A binder for this site on ribulose phosphate epimerase from Gemmobacter aquarius has to grip short strands and loops where small, nonpolar side chains alternate with polar and charged groups. Covering a nonpolar patch is generally favorable, but covering a polar group strips away its water, a cost that a well-placed partner must repay.

Target sequence: MMTTLTGGCLCGHIRFTATGTPGHPHSCSCHMCQRHSGAPAMVWVTYPAGAVVWDGPGGAPQLWRSSAQSSRAFCPQCGSTLGAVDDAPTVGLVTGAFDRPNLQALAPVAHSYRSRRPRWWAKLFA

Starting nanobody: EVQLVESGGGLVQTGDSLRLSCAASGSISRINAMAWFRQAPGKQRELVARVLNNGDTGYADFAKVRFTISRDTAKQTVYLQMSSLRPEDTAVYYCAVITNKEQYWGQGTQVTVSS

Backbone model:
């Protein structure tokens, strides 16, 4: 059965409908994820590019080319990060952008760059 | 310039069937997906069905049993076969084409289902 999930930015300008099972739910503490989000980690799911439709009043998010293969996606009105659009055509979405972020399908099963986490962050969960 | 032309809408009675068509014209880069959305008055636009480039189809819960999406890749056309229509299916139906670079939307075709 196909899952349909929705989400968007803080101000409602950029919204999405994502169809299918969210792929590879994981968290990441690399430098770029920390710098871009302002948080010790970002949590991601991936979709085939055609499975994400930007159906809000602002259309598609603003893109910023963050590497040779990928662009970070965000709302130009409120600054909310939404994800990343890869040239090998997949779309990563941040789980915090989903309307229902507490779904089990979004729960991370892996963590990338674990050694890059701030040491104080690990103490919060001890 | 890319244009999407929907057709096949109209006024029908509860229980009837309709087949919607959406033809894409113009020079289109690689299509990743084609989809049908609908919007009833006063409501948000919602997904009905989509087909990915690899042929994978997906349906909203309300559409899964009664509607079928299909695609003719040679004609760059997507279809929505709707069966057992109900008054709550009344909406403007839009097709969408998703490419690597852009999303394109049709102008919409009205479907009205009377009791």
């Amino acid at each position: 059965m196909m899952t349909t999930l929705t989400g968007g930015c803080l101000c409602g300008h950029i919204r999405f409908t994502a169809t299918g099972t969210p792929g590879h739910p994981h968290s990441c503490s690399c430098h770029m994820c920390q710098r871009h989000s302002g948080a010790p980690a970002m949590v991601w799911v991936t979709y085939p590019a055609g499975a994400v439709v930007w159906d809000g009043p602002g259309g598609a998010p603003q893109l910023w080319r963050s590497s040779a293969q990928s662009s970070r996606a965000f709302c130009p009105q409120c600054g909310s990060t939404l994800g990343a659009v890869d040239d090998a055509p997949t779309v990563g979405l941040v789980t915090g952008a989903f309307d229902r972020p507490n779904l089990q399908a979004l729960a991370p099963v892996a963590h990338s760059y674990r050694s890059r986490r701030p040491r104080w962050w690990a103490k919060l969960f001890a | 310039e890319v244009q999407l032309v929907e057709s096949g809408g109209g006024l029908v009675q509860t229980g009837d069937s309709l087949r919607l068509s959406c033809a894409a014209s113009g020079s289109i880069s690689r299509i990743n997906a084609m989809a049908w959305f609908r919007q009833a008055p006063g409501k948000q636009r919602e997904l009905v069905a989509r087909v990915l480039n690899n042929g994978d189809t997906g349906y909203a819960d309300f559409a899964k049993v009664r509607f079928t999406i299909s695609r003719d890749t040679a004609k760059q056309t997507v279809y929505l076969q709707m069966s057992s229509l109900r008054p709550e299916d009344t909406a403007v139906y839009y097709c969408a084409v998703i490419t690597n670079k852009e999303q394109y939307w049709g102008q919409g075709t009205q479907v009205t289902v009377s009791s």

All structures here are modeled, and every outcome is a prediction drawn from those models rather than a measurement. Residues are numbered sequentially along each chain, without an antibody numbering scheme. Each round changes the baseline, the best design so far, and is compared with it.

The first round changes binder Gln103 to Ile. This CDR3 glutamine rests against target Val53 and Trp54 and hydrogen-bonds to the Trp54 backbone. The variant ranks far lower, with no reliable bound pose. An isoleucine side chain cannot form that bond, which probably contributes.

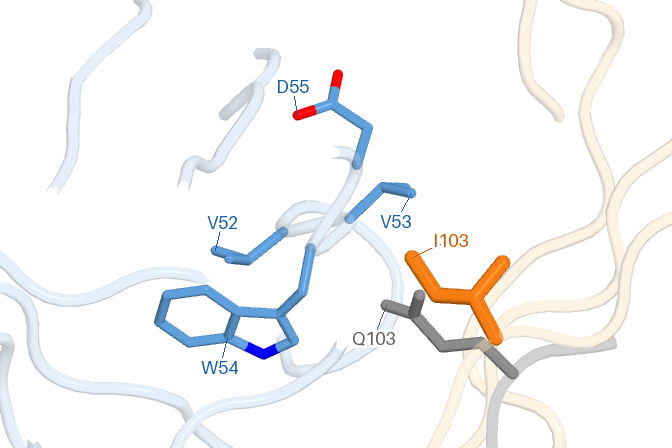
Gln103 to Ile is overlaid on the earlier pose, with the old side chain gray, the new one orange, and target Val52 through Asp55 blue. Each close-up shows one of several predicted models, with close polar atoms joined by dashes; the description keeps to bonds found in a majority of the models.

Next, binder Gly58 changes to Tyr, at a CDR2 position that only grazes target Met2. The design ranks lower and cannot be placed with confidence. The ring may lack room, or the backbone may need glycine's flexibility, but so faint a contact settles neither.

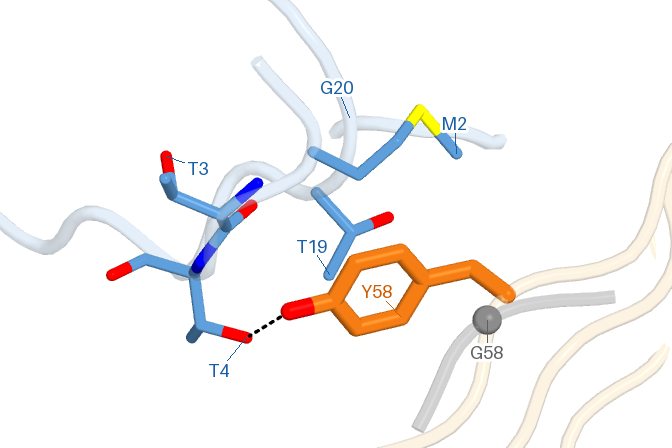
Gly58 to Tyr is shown with target Met2, Thr4 and Thr19.

In CDR3, binder Ile98 lies against target Val53. Changing Ile98 to Thr ranks far lower and leaves the pose uncertain. Threonine keeps the branched shape but offers less nonpolar surface, so it may give up packing without gaining anything in return.

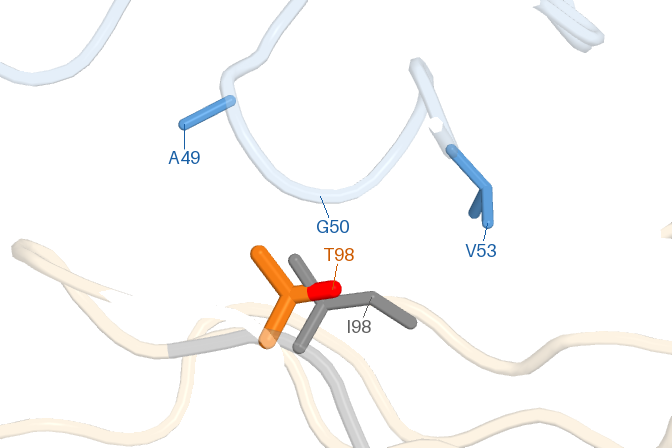
Ile98 to Thr is shown with target Ala49, Gly50 and Val53.

Binder Gln103 to Glu revisits the side chain that touches target Val53 and bonds to the Trp54 backbone. It ranks far lower, and no convincing complex emerges. Glutamate has nearly the same shape but is charged and cannot donate a hydrogen bond. Together with isoleucine, it suggests that the neutral amide matters here.

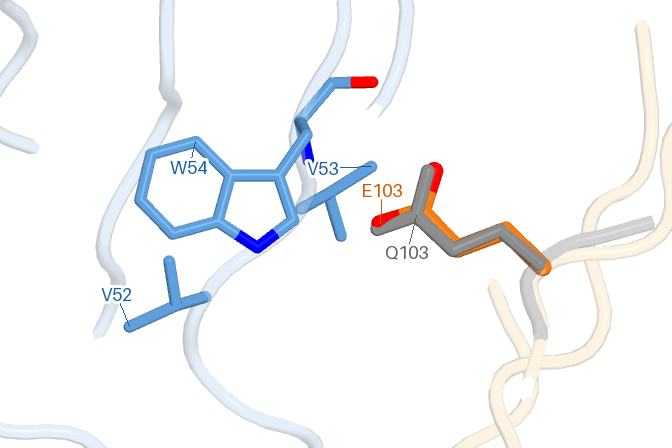
Gln103 to Glu is overlaid on the earlier pose beside target Val52, Val53 and Trp54.

The next round changes binder Ile98 to Pro, again replacing a contact with target Val53. The result falls far below the baseline, without a dependable pose. Proline restricts the backbone and removes its NH group, which may distort the base of CDR3.

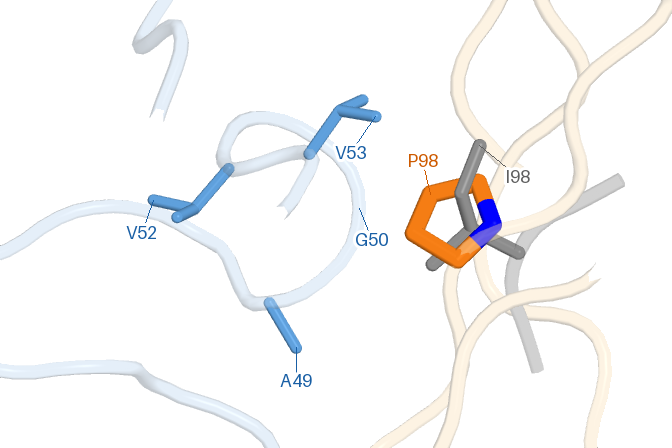
Ile98 to Pro appears with target Gly50, Val52 and Val53.

Two CDR2 changes come together in binder Arg50 to Asn and Leu52 to Val. The arginine touches and hydrogen-bonds to target Thr19, while the leucine covers target Gly50 and Ala51. The pair ranks far lower, and its placement is unresolved. Both shorter side chains may fail to reach their partners, though their effects cannot be separated.

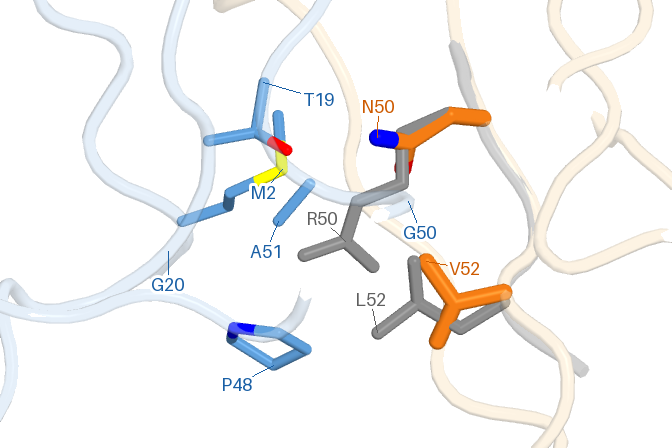
Arg50 to Asn and Leu52 to Val are overlaid on the earlier pose near target Thr19, Gly50 and Ala51.

Binder Asn32 to Glu is then paired with Leu52 to Thr. The CDR1 asparagine brushes target Ala49 and Gly50, next to the leucine's patch on Gly50 and Ala51. This design ranks far lower, with no trustworthy pose. Added charge, lost nonpolar contact or both could be responsible.

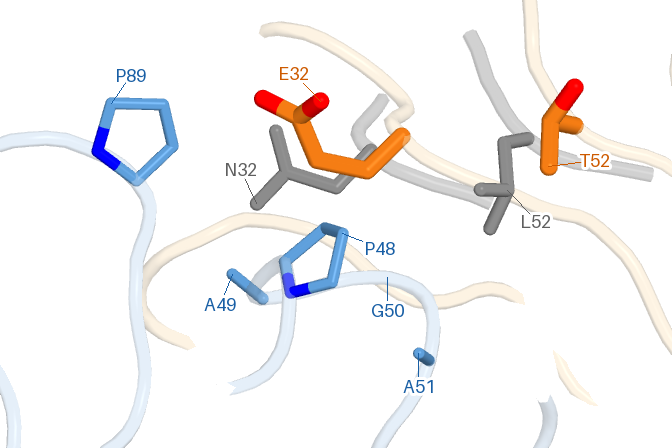
Asn32 to Glu and Leu52 to Thr appear with target Ala49, Gly50 and Ala51.

Another round combines binder Tyr59 to Trp with Ile98 to Phe. The tyrosine skims target Met2, and the isoleucine meets target Val53. The combination ranks far lower and yields no clear binding geometry. Crowding is plausible, since both residues grow, but neither can be singled out.

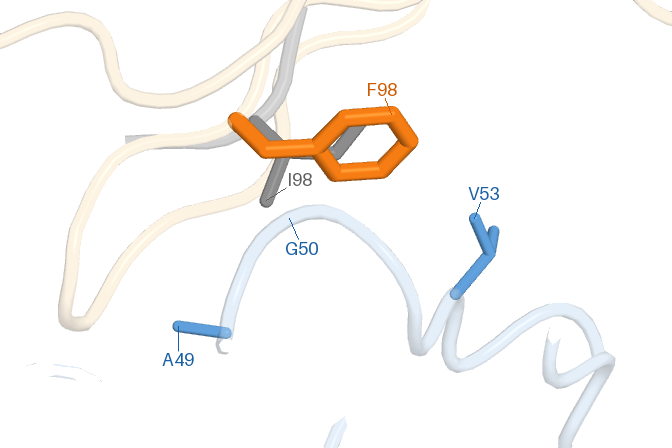
Ile98 to Phe is shown with target Ala49, Gly50 and Val53.

In CDR1, binder Asn32 changes to Ala and Ala33 to Ser. The asparagine only brushes target Ala49 and Gly50, while the alanine sits against Gly50. This pair ranks higher and becomes the baseline. Ala32 now rests on target Ala49, and Ser33 keeps the Gly50 contact while hydrogen-bonding to its backbone. Elsewhere, binder Asn100 gains contact with target Pro89, and binder Gln103 loses its packing against Val53. Closer fit and the new bond probably help, although the credit belongs to the pair.

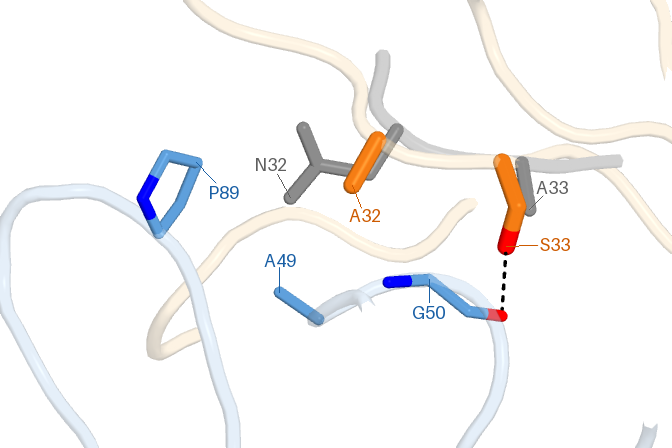
Asn32 to Ala and Ala33 to Ser appear with target Ala49, Gly50 and Pro89.

On this baseline, binder Ile98 touches target Gly50 and Val53. Changing Ile98 to Asn ranks higher, and the change is carried forward. Asn98 stays against Gly50 and trades the Val53 contact for a hydrogen bond to the target Val52 backbone. Binder Gln103 regains Val53, binder Phe37 reaches target Thr17, and binder Trp105 bonds to the target Trp54 backbone. The amide seems to reach a partner that the shorter threonine may have missed, though threonine was tried with the original CDR1.

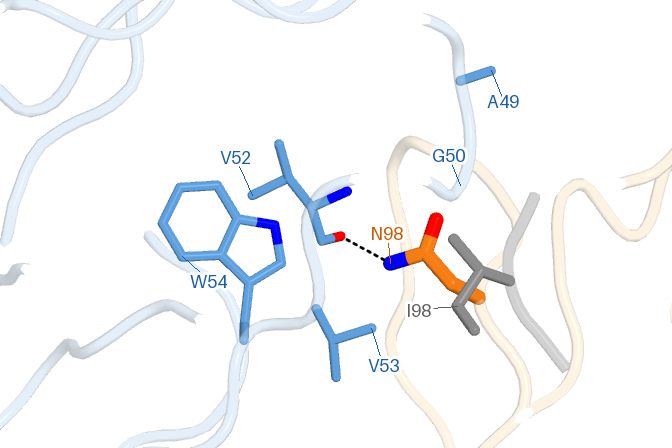
Ile98 to Asn is shown with target Gly50, Val52, Val53 and Trp54.

Binder Asn98 to Tyr and Gln103 to His replace the amides that bond to the backbones of target Val52 and Trp54, respectively. The variant ranks far lower, with no credible pose. Both rings can form hydrogen bonds, but probably not with the same reach and direction. Either change could account for the loss.

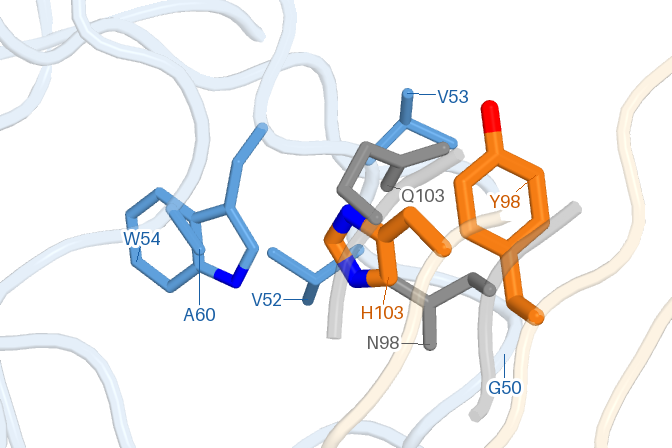
Asn98 to Tyr and Gln103 to His appear with target Gly50, Val52, Val53 and Trp54.

Next comes binder Ser33 to Asn, where the serine touches target Gly50 and bonds to its backbone. The design ranks far below the baseline and has no well-defined placement. Since both alanine and serine fit here, the likeliest explanation is that asparagine is too large.

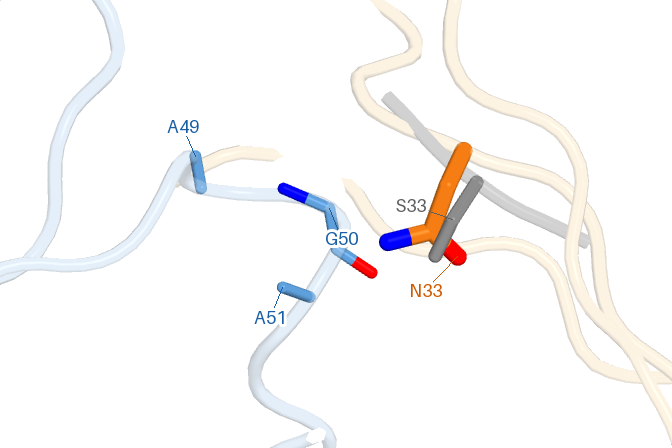
Ser33 to Asn is shown with target Ala49, Gly50 and Ala51.

Binder Ala32 to Leu is combined with Asn100 to Phe. Both old residues touch target Ala49, and Asn100 also bonds to the target Asp86 backbone. The pair ranks far lower. Leu32 covers target Ala49 and Gly50, and Phe100 meets target Pro89, but the Asp86 bond disappears. Binder Lys101 also loses its contact with target Leu63 and its salt bridge to Asp87, along with a potentially repulsive approach to Arg65. The new nonpolar contacts apparently fail to repay what CDR3 gives up.

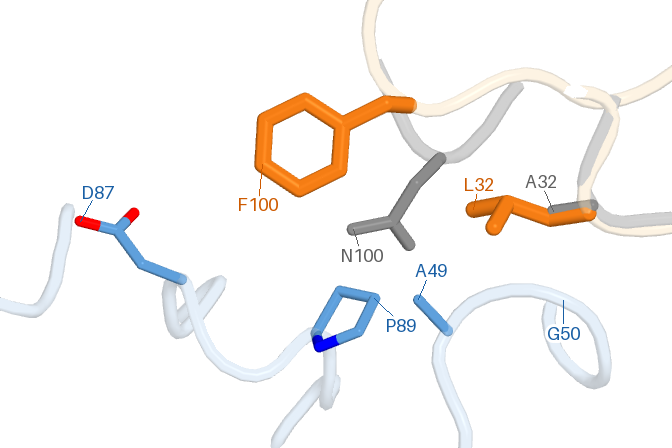
Ala32 to Leu and Asn100 to Phe appear near target Ala49, Gly50, Asp87 and Pro89, with the old binder overlaid on the new pose.

Binder Tyr59 to Asn alters a CDR2 residue that scarcely reaches target Met2. It ranks higher and joins the baseline. The asparagine makes similarly faint contact with Met2, so the contacts do not explain the gain.

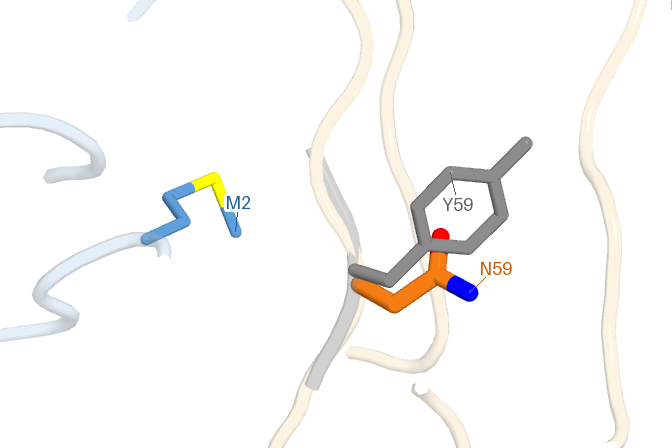
Tyr59 to Asn is shown with target Met2.

The following round changes binder Asn98 to Glu and Asn100 to Glu. Asn98 touches target Gly50 and bonds to the Val52 backbone, while Asn100 touches target Ala49 and bonds to the Asp86 backbone. This variant ranks far lower, and its pose is uncertain. Losing side-chain hydrogen-bond donors may hurt, as may bringing negative charge toward target Asp86 and Asp87.

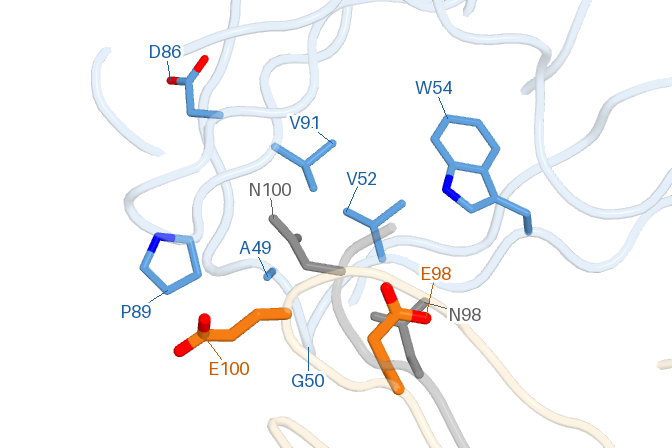
Asn98 to Glu and Asn100 to Glu appear with target Ala49, Gly50, Val52 and Asp86.

Binder Leu52 to Trp enlarges the side chain lying over target Gly50 and Ala51. The change ranks far lower, with no reliable bound arrangement. A rigid indole may be too bulky for a spot that leucine fits.

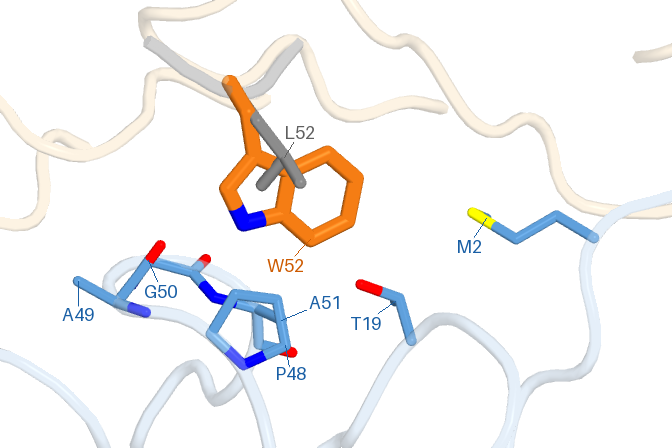
Leu52 to Trp is overlaid on the earlier pose near target Thr19, Pro48, Gly50 and Ala51.

The best design overall carries Asn32 to Ala, Ala33 to Ser, Tyr59 to Asn and Ile98 to Asn. It ranks far higher than the starting nanobody, and its interface is predicted with confidence.

Final sequence: EVQLVESGGGLVQTGDSLRLSCAASGSISRIASMAWFRQAPGKQRELVARVLNNGDTGNADFAKVRFTISRDTAKQTVYLQMSSLRPEDTAVYYCAVNTNKEQYWGQGTQVTVSS

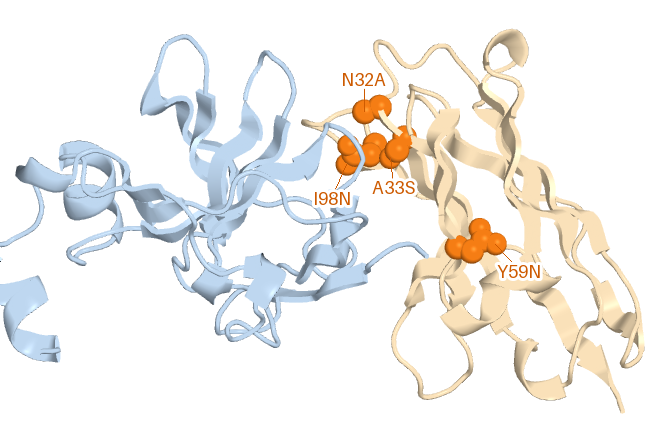
The whole final complex shows the target in pale blue and the binder in pale orange, with side chains that differ from the start as orange spheres.

Against this target, the predictions favor compact, neutral side chains that hydrogen-bond to its backbone. Binder Ser33 pairs with target Gly50, Asn98 with Val52, Asn100 with Asp86, and Gln103 with Trp54. Modest nonpolar residues complete the fit, with binder Ala32 on target Ala49 and binder Leu52 over target Gly50 and Ala51. Asparagine is also favored over tyrosine at binder position 59, for reasons that remain unclear.

Around this center, binder Arg50 bonds to target Thr19, binder Lys101 forms a salt bridge with target Asp87, and the binder's framework aromatics Phe37 and Trp105 cover target Val53 and Asp55, though no round tests these individually. The predictions argue against extra bulk at binder positions 33 and 52, against threonine or proline at 98, and against replacing the amide at 103. Less certainly, because the evidence comes from paired changes, they also disfavor shortening binder residues 50 and 52 and placing rings or negative charges at 98 and 100.